The target is a PadR family transcriptional regulator from Streptococcus.

Target sequence: MTYSEYVEKGKMKKEYAITASGRILFLEWLKTPINMSKNKNMDLGKFLFMGYLPKREQLQMLDLTIEGLEVEVQEFEAVKDAIRFTEEQEKVKAYLEQNSHLATELIETSQAADLAESISQIGYFEMKTLEFGLDSARFQLDLFTKLRQQLAENEKEG

Starting binder: DLDPSSNFFLILFLVKLEVLKKGLSEEERQKALDEAFDELEKKYKDDKKAQPAIKVARRLFEKFGLGSFPEEESEEEQ

Computed backbone of the complex, before any changes:
């Protein structure tokens, strides 16, 4: 613990800290462009090999994949719909008020006008990340659902 | 329904602090993330709003990964 308040014996103390070196490395990493080709999704590579399965097993795998994506979409939607933006930001604010060193560092690093602006920016990108996850799951669900339908239609006889 | 917040923002914020620990390799950061989520699941075991939020927050890290997150200089140059 690098926080001076930690030294109270038999008392509550801060249980974690952000180190200066780790923070600097992290912030420099954030300044680099997003590189989508570094994302690893090894399971999607199965798509390249689907032709090695008989059609019944292709459909079974797609059914399981679709079921999993349906659950994922529902879970993401439930969390998104349950978010109370203002109330949740007040909880982050309360945490930062109890951890004034962190609050000061965030404002100085981001050059925010005040704590409220810093909290707003943090929540904005957290919400965007959730939205990206949901949009991705919806896209995959739609894609695999359409593929499953096409494969099933090809099973129809002439 | 006007139910209280799921704590999603706070949960995600606290877990992000674990990623910032110094000197951690990619593998160590992943372990720290898993442990932080496990601790939050225990802490909020009886909180019906927090449990789905923790699950979704963990899923976001799985989907987007931290593989490009920089590591300290390594001694793996043998």
């Amino acid at each position: 613990m690098t926080y001076s308040e930690y030294v109270e014996k038999g008392k509550m103390k801060k249980e974690y800290a952000i180190t200066a070196s780790g923070r600097i490395l992290f912030l420099e990493w954030l300044k680099t462009p997003i590189n989508m080709s570094k994302n690893k999704n090894m399971d999607l590579g199965k798509f390249l090999f689907m032709g090695y399965l008989p059609k019944r097993e292709q459909l079974q795998m797609l059914d399981l994949t679709i079921e999993g994506l349906e659950v994922e979409v529902q879970e993401f939607e439930a969390v998104k719909d349950a978010i109370r933006f203002t109330e949740e930001q007040e909880k982050v604010k309360a945490y930062l008020e109890q951890n004034s060193h962190l609050a000061t560092e965030l404002i100085e690093t981001s050059q925010a006008a005040d704590l409220a602006e810093s909290i707003s920016q943090i929540g904005y990108f957290e919400m965007k990340t959730l939205e990206f996850g949901l949009d991705s799951a919806r896209f995959q669900l739609d894609l695999f659902t359409k593929l499953r339908q096409q494969l099933a239609e090809n099973e129809k006889e002439g | 329904d006007l139910d209280p917040s799921s704590n999603f923002f706070l949960i995600l914020f606290l877990v992000k602090l674990e990623v910032l620990k110094k000197g951690l390799s990619e593998e160590e950061r992943q372990k720290a993330l898993d442990e932080a989520f496990d601790e939050l699941e225990k802490k909020y075991k009886d909180d019906k709003k927090a449990q789905p939020a923790i699950k979704v927050a963990r899923r976001l890290f799985e989907k987007f990964g931290l593989g490009s997150f920089p590591e300290e200089e390594s001694e793996e140059e043998q």

Every structure and every change in binding described here comes from computation, not from measurement.

## Round 1: F8Y+V56M

The binder's Phe8, in helix 1, rests against target Val79, Ile83 and Leu130, while its Val56, in helix 3, meets target Glu75, Phe76 and Val79. What happens when both grow?

Result: Predicted affinity is lower, and the starting design stays. The model cannot place this binder reliably, so there are no new contacts to read. Crowding near target Val79 is possible, but neither mutation can be blamed individually.

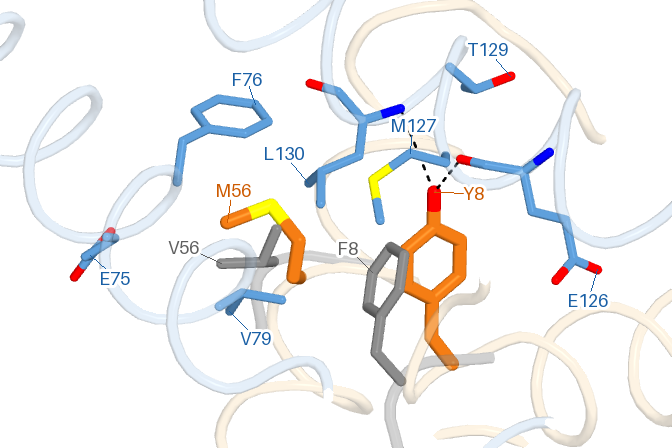
F8Y+V56M, with old side chains in gray, new ones in orange, and target residues including Phe76, Val79 and Leu130 in blue. Dashes in these pictures mark polar contacts in a single prediction; the text goes by what most predictions agree on, which may be fewer bonds.

## Round 2: N7S

Just before helix 1, binder Asn7 hydrogen-bonds to target Lys91 and, through its backbone, to target Glu88. How does a shorter polar residue compare?

Result: Predicted affinity is about the same, and Asn7 stays. Binder Ser7 hydrogen-bonds to target Glu88 and still touches Lys91, so one polar arrangement may substitute for another.

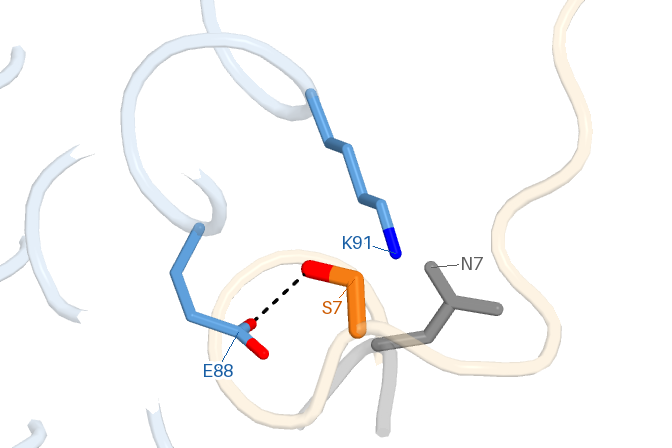
N7S beside target Glu88 and Lys91.

## Round 3: K16A+P52M+V56T

Binder Lys16, in helix 1, forms a salt bridge with target Glu126. In helix 3, binder Pro52 grazes target Val79, and binder Val56 contacts target Glu75, Phe76 and Val79. What does replacing all three do?

Result: The variant is less likely to bind, by the model, and is dropped. Binder Met52 reaches target Glu75 and binder Thr56 keeps target Phe76 and Val79, but the alanine loses target Glu126. Giving up that polar partner, or putting a hydroxyl against a hydrophobic patch, could account for the loss.

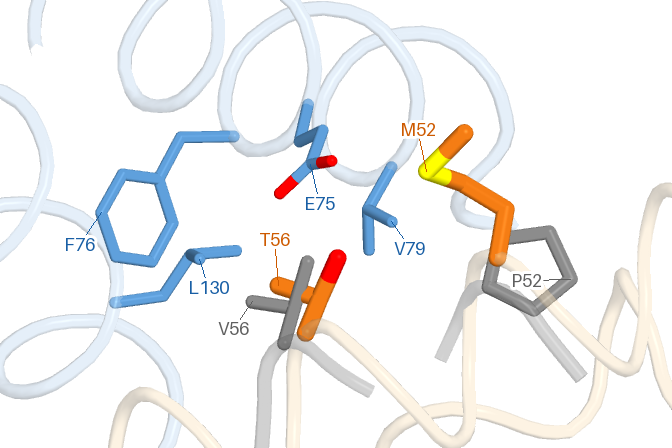
P52M+V56T near target Glu75, Phe76 and Val79.

## Round 4: S68W

Ser68, in the binder's C-terminal loop, has a backbone hydrogen bond to target Trp29. Does a large aromatic side chain make a difference here?

Result: Predicted affinity hardly moves, so serine remains. Binder Trp68 leans on target Lys40 instead of bonding to Trp29, perhaps an even trade.

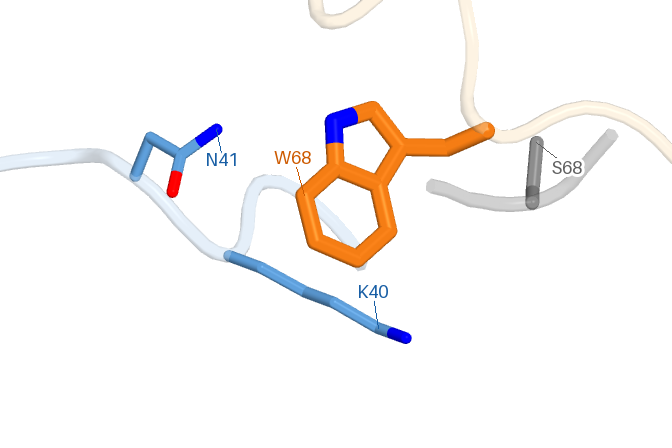
S68W near target Lys40 and Asn41, with the old binder laid onto the new pose.

## Round 5: K55N

On helix 3, binder Lys55 makes a salt bridge with target Glu75. What follows if its charge is removed?

Result: By the model, binding is about as likely as before, and Lys55 stays. Binder Asn55 has no lasting contact with the target, suggesting that the bridge contributes little, as is common when water competes for the charges.

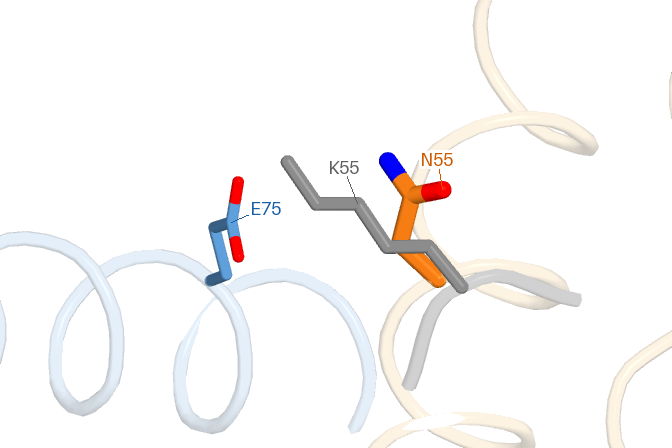
K55N beside target Glu75.

## Round 6: D1E

Asp1, at the binder's N-terminus, only brushes target Arg84. Does lengthening this acid matter?

Result: Predicted affinity increases, making this the best design so far. Binder Glu1 finds no stable partner, and binder Pro70 loses touch with target Leu25. The contacts do not explain the gain.

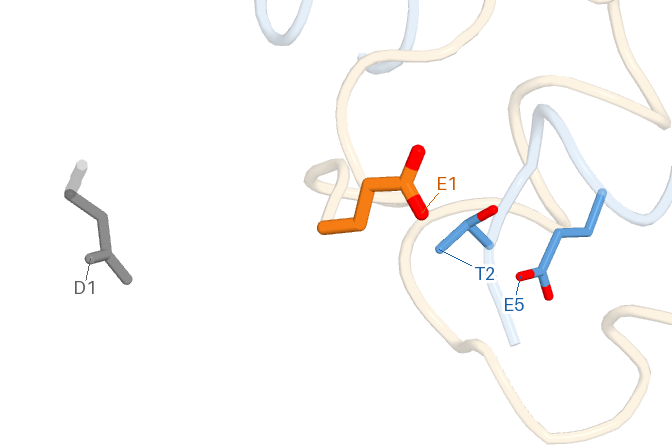
D1E near target Thr2 and Glu5, with the old binder laid onto the new pose.

## Round 7: L2Q

Next along the loop, binder Leu2 lies against target Lys91. What if it becomes polar?

Result: There is no appreciable change in predicted affinity, and leucine stays. Binder Gln2 makes no persistent contact, so the leucine's contribution is probably minor.

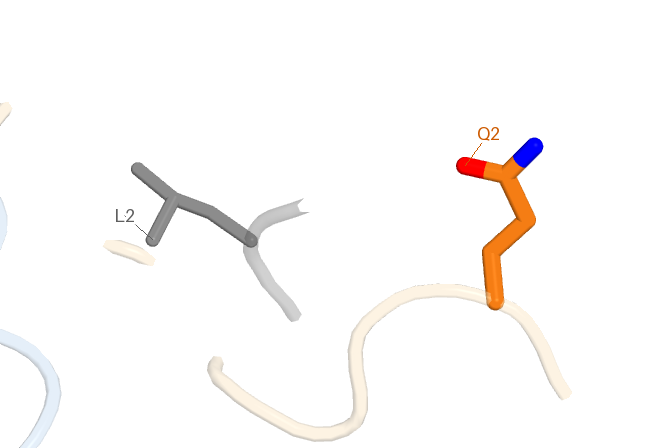
L2Q, with the old binder laid onto the new pose and no target residue near enough to draw.

## Round 8: E1N+F9L

Binder Glu1 has no regular partner, whereas binder Phe9, in helix 1, sits among target Ile83, Glu88, Gln89, Gly123 and Met127. How do a neutral first residue and a smaller hydrophobic side chain fare?

Result: Predicted affinity is higher, and both mutations are carried forward. Binder Leu9 fits against target Ile83, Phe85, Glu88, Glu126 and Met127, and the backbone of binder Leu10 gains a hydrogen bond to target Glu88. Leucine may seat the start of the helix better. Binder Asn1 has no stable contact, though its contribution cannot be excluded.

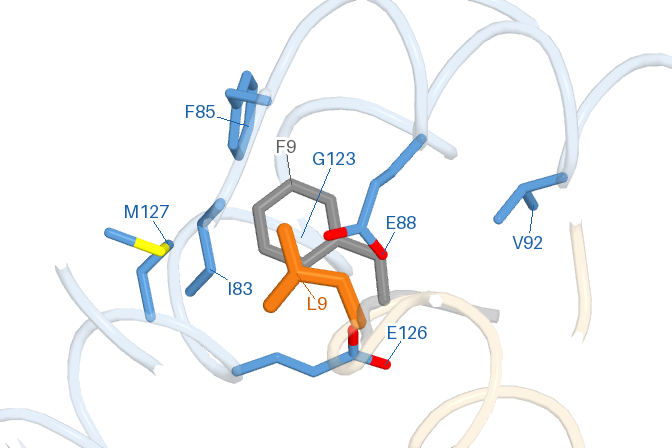
F9L among target Ile83, Phe85, Glu88 and Met127.

## Round 9: K22S

In the loop after helix 1, binder Lys22 touches target Thr19. What does shortening it to serine do?

Result: Predicted affinity stays roughly level, and lysine is retained. Binder Ser22 loses the contact, which seems to be worth little in this design.

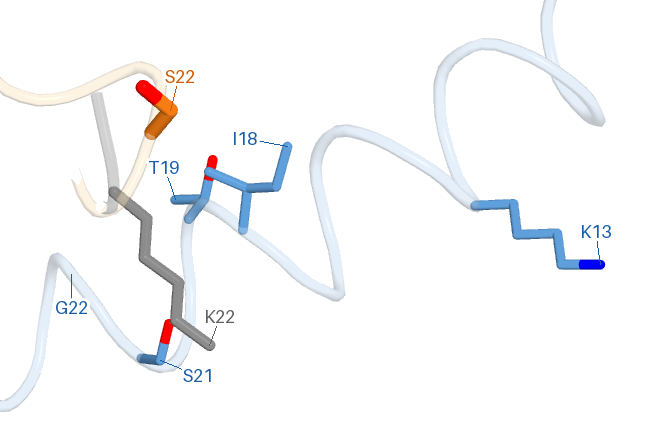
K22S near target Ile18, Thr19 and Ser21.

## Round 10: L9R+L10F

Binder Leu9 occupies the pocket around target Ile83, Phe85 and Met127, flanked by Glu88 and Glu126. Binder Leu10 meets target Lys91 and Val92. How does the site respond to a positive charge and an aromatic ring?

Result: Predicted affinity decreases sharply, and both leucines stay. Binder Arg9 forms a salt bridge with target Glu126 but leaves Ile83, Phe85 and Met127, while binder Phe10 adds target Tyr95. Binder Phe13 also loses its backbone bond to target Glu126. The new bridge probably cannot repay the lost hydrophobic packing, although the ring may share the blame.

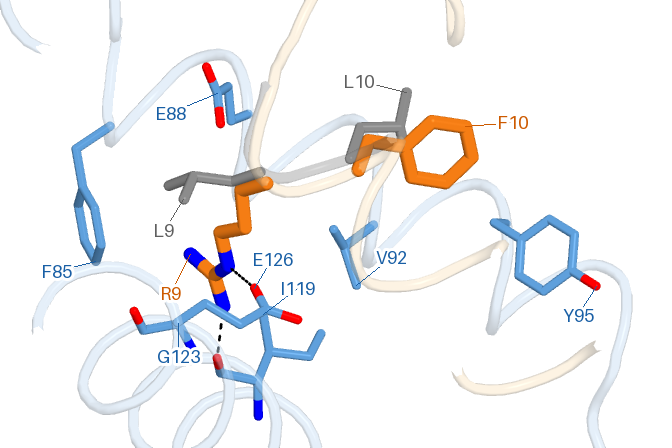
L9R+L10F with target Glu88, Tyr95, Ile119 and Glu126.

## Round 11: V56Y+K63F

Binder Val56 sits against target Glu75, Phe76 and Val79. Farther along helix 3, binder Lys63 pairs with target Glu72 and touches Gly133. What comes of making both aromatic?

Result: The model finds this variant far less likely to bind, and it is set aside. No dependable bound arrangement emerges. Tyrosine may be too bulky for the valine's place, and phenylalanine cannot form a salt bridge, but these effects are not separated.

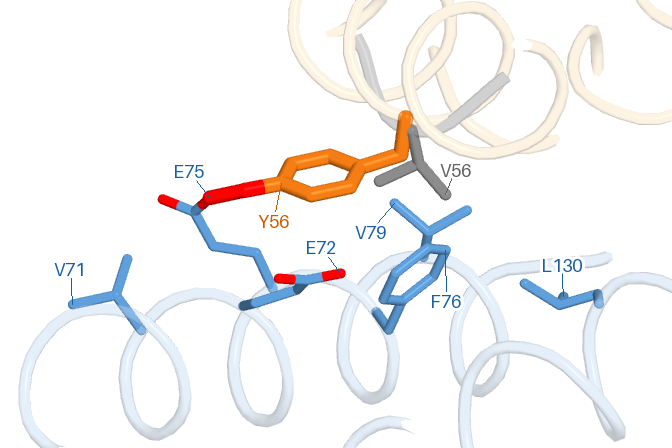
V56Y near target Glu75, Phe76 and Val79.

## Round 12: F8P

Binder Phe8 covers target Val79, Ile83 and Leu130, and its backbone bonds to target Glu88. Proline often occurs near the start of a helix, so how does it do here?

Result: Predicted affinity is much lower, and Phe8 stays. Binder Pro8 holds no lasting contact, and binder Leu9 and Leu10 lose their backbone bonds to target Glu88. Proline lacks both the aromatic ring and a backbone NH, so it likely undoes packing and hydrogen bonding together.

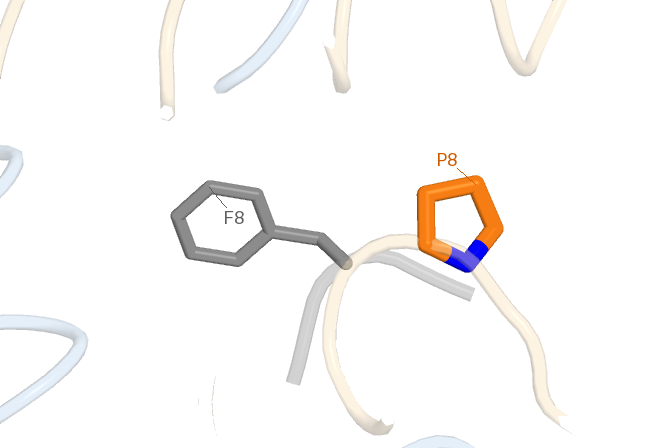
F8P, with the old binder laid onto the new pose and no target residue close enough to show.

## Round 13: L2I+F64Y+F69L

Binder Leu2 now has no consistent contact. Binder Phe64, in helix 3, meets target Thr129, Phe132 and Gly133, and binder Phe69, in the following loop, meets target Phe26 and Trp29. What do these fairly conservative mutations add up to?

Result: Predicted affinity increases, and all three join the best design so far. Binder Ile2 remains unengaged, binder Tyr64 keeps target Phe132 and Gly133, and binder Leu69 keeps the same aromatic partners. Packing against target Thr129 is lost, so the contacts offer no clear reason for the gain.

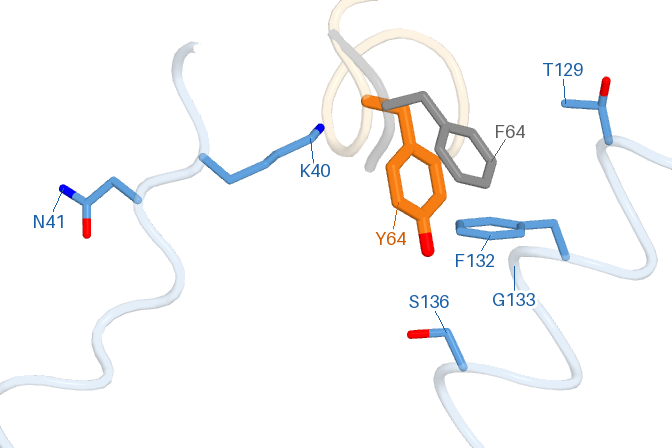
F64Y near target Thr129, Phe132, Gly133 and Ser136.

## Round 14: F8Y+K16Q

Binder Phe8 lies on target Val79, Ile83 and Leu130, and binder Lys16 has its salt bridge to target Glu126. What if the ring gains a hydroxyl and the lysine becomes a neutral amide?

Result: This design is more likely to bind, by the model, and both mutations are kept. Binder Tyr8 preserves the packing and hydrogen-bonds to the backbone of target Glu126, a residue that binder Gln16 also bonds to. Elsewhere, binder Lys22 gains contact with target Tyr16 and Ala17. The new bonds plausibly help, though neither mutation is isolated. Since F8Y is accepted here, V56M becomes the likelier culprit in round 1.

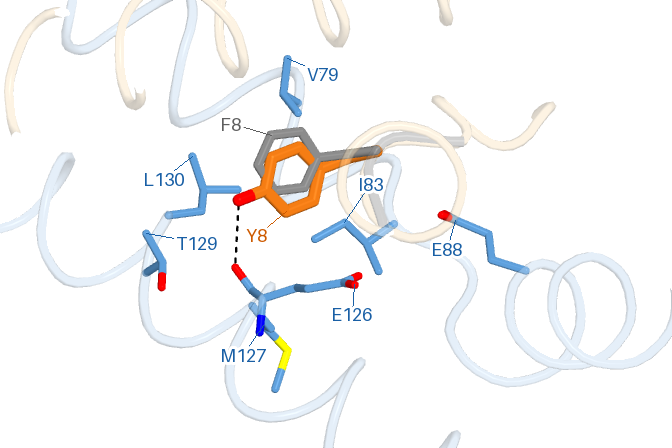
F8Y among target Val79, Ile83, Glu126 and Leu130.

## Round 15: Y8P+E71D

Binder Tyr8 combines hydrophobic packing with bonds to target Glu88 and Glu126, while binder Glu71, in the tail, has no settled partner. How do proline and a shorter acid compare?

Result: A large decrease in predicted affinity rules the pair out. The binder shifts, and its Asp71 only skims target Leu25. Binder Pro8 touches target Val79, Ile83 and Glu88 but loses Leu130 and the tyrosine's hydrogen bonds. Given round 12, proline is the probable cause.

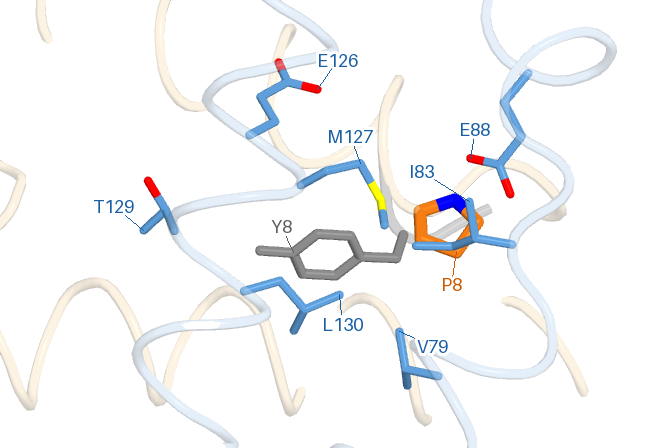
Y8P with target Val79, Ile83, Glu88 and Glu126.

## Round 16: K22Y+Y64T+L69F

Binder Lys22 now lies along target Glu15, Tyr16, Ala17 and Gly22, bonding backbone to backbone with Glu15. Binder Tyr64 covers target Phe132 and Gly133, and binder Leu69 meets target Phe26 and Trp29. What does redistributing the aromatic rings do?

Result: Predicted affinity is far lower, and none is kept. Binder Tyr22 retains only target Gly22, binder Thr64 loses its contacts, and binder Phe69 keeps the leucine's partners. The losses at binder positions 22 and 64 seem the likeliest explanation.

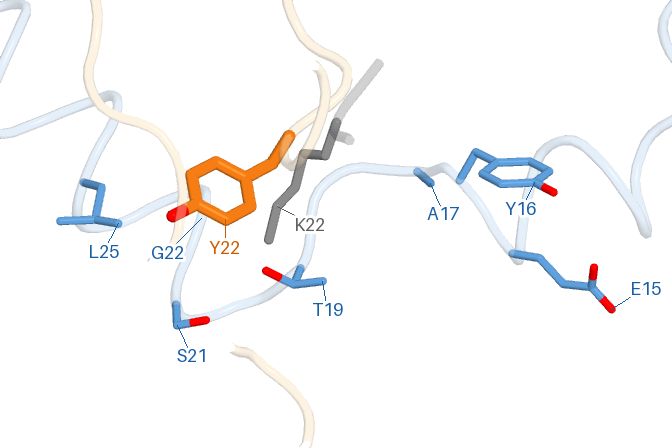
K22Y near target Glu15, Tyr16, Ala17 and Gly22.

## Round 17: D3N+N7S+Y8P

In the binder's opening loop, Asp3 forms a salt bridge with target Arg84, and binder Asn7 bonds to target Lys91. Binder Tyr8 spans target Val79, Ile83, Glu126 and Leu130. What happens when proline arrives with an altered loop?

Result: Binding becomes much less likely, by the model, and the variant is discarded. The binder changes position, its Asn3 loses target Arg84, and its Pro8 keeps only target Val79 and Ile83. Binder Ser7 bonds to target Glu88, as in the neutral round 2. Proline is again the main suspect, perhaps compounded by the lost bridge.

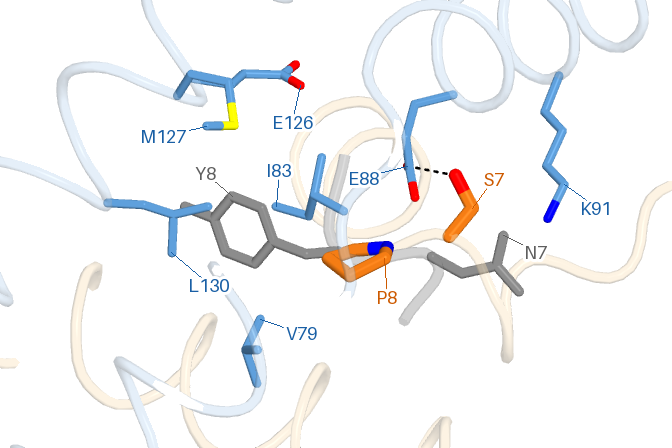
N7S+Y8P near target Val79, Ile83, Glu88 and Lys91.

## Round 18: K21Q+L24P

In the loop after helix 1, binder Lys21 rests on target Tyr16, while binder Leu24 makes no sustained contact. What is the effect of glutamine and proline here?

Result: Predicted affinity decreases steeply, so the loop stays as it is. Binder Gln21 scarcely reaches target Ala17, and binder Pro24 has no partner. Binder Leu20 and Lys22 lose their backbone bonds to target Ala17 and Glu15. Proline may reshape the loop, though the lost lysine contact could also matter.

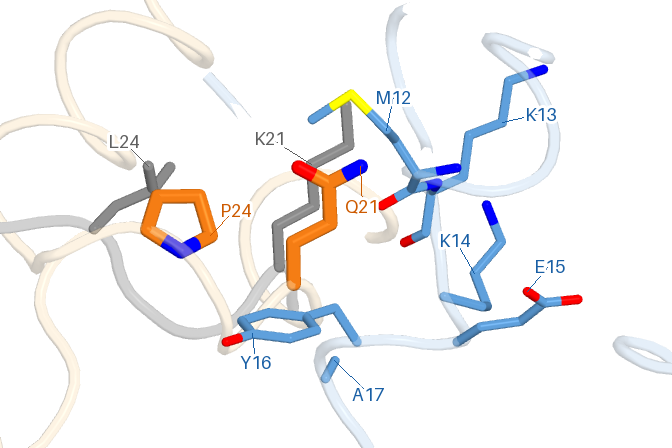
K21Q+L24P near target Glu15, Tyr16 and Ala17.

## Round 19: Q16M+L60F+K63L

Binder Gln16 bonds to target Glu126. In helix 3, binder Leu60 contacts target Phe76 and Leu130, and binder Lys63 has a salt bridge to target Glu72 and a backbone bond to target Asn39. How does a more hydrophobic face fare?

Result: Predicted affinity is much lower, and the best design so far stands. Binder Met16 touches target Glu126 without a hydrogen bond, binder Phe60 adds target Thr129, and binder Leu63 merely brushes target Asn39. The backbone bonds to target Glu15 and Ala17 also disappear. The extra packing apparently cannot replace these polar interactions.

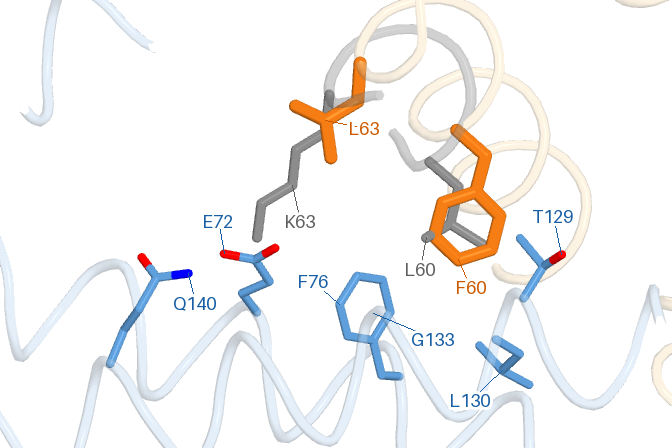
L60F+K63L near target Glu72, Phe76, Thr129 and Leu130.

## What the predictions favor

The best design overall comes from round 14. It carries D1N+L2I+F8Y+F9L+K16Q+F64Y+F69L, its interface is modelled with confidence, and its predicted affinity is far higher than that of the start.

Final binder: NIDPSSNYLLILFLVQLEVLKKGLSEEERQKALDEAFDELEKKYKDDKKAQPAIKVARRLFEKYGLGSLPEEESEEEQ

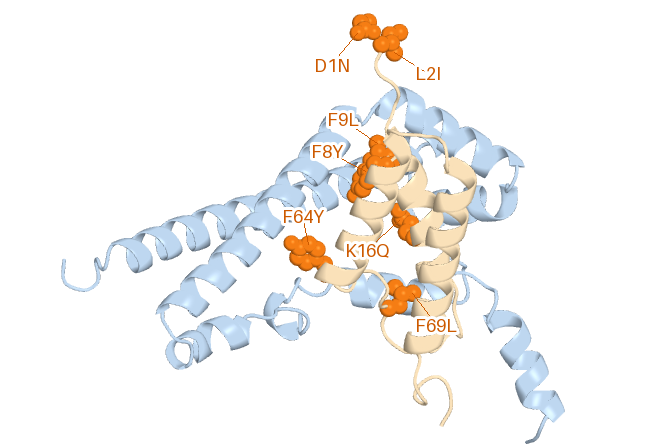
The final complex, with the target in pale blue, the binder in pale orange and side chains that differ from the start as orange spheres.

The predictions favor a hydrophobic helix 1 whose first turn offers backbone hydrogen bonds to target Glu88. Binder position 8 suits an aromatic ring against target Val79, Ile83 and Leu130, with tyrosine also reaching the backbone of target Glu126. Binder position 9 suits leucine, and position 16 a polar partner for target Glu126, such as glutamine. Binder Phe13, Leu14 and Leu17 cover the region around target Tyr95, though no round tests them.

On the binder's helix 3, the favored pattern is a compact valine at 56, leucine at 60, lysine at 63 and an aromatic residue at 64, followed by a hydrophobic loop residue at 69 for target Phe26 and Trp29. The model also favors a loop shape that lets binder residues 20 to 22 pair with the target backbone. Most of these preferences are inferred from combined mutations. Single mutations at binder positions 2, 7, 55 and 68 make little predicted difference.

The clearest thing to avoid is proline at binder position 8. With less certainty, the predictions also disfavor arginine at 9, proline at 24, bulky residues at 56, and trading the binder's polar contacts at 16 and 63 for hydrophobic ones.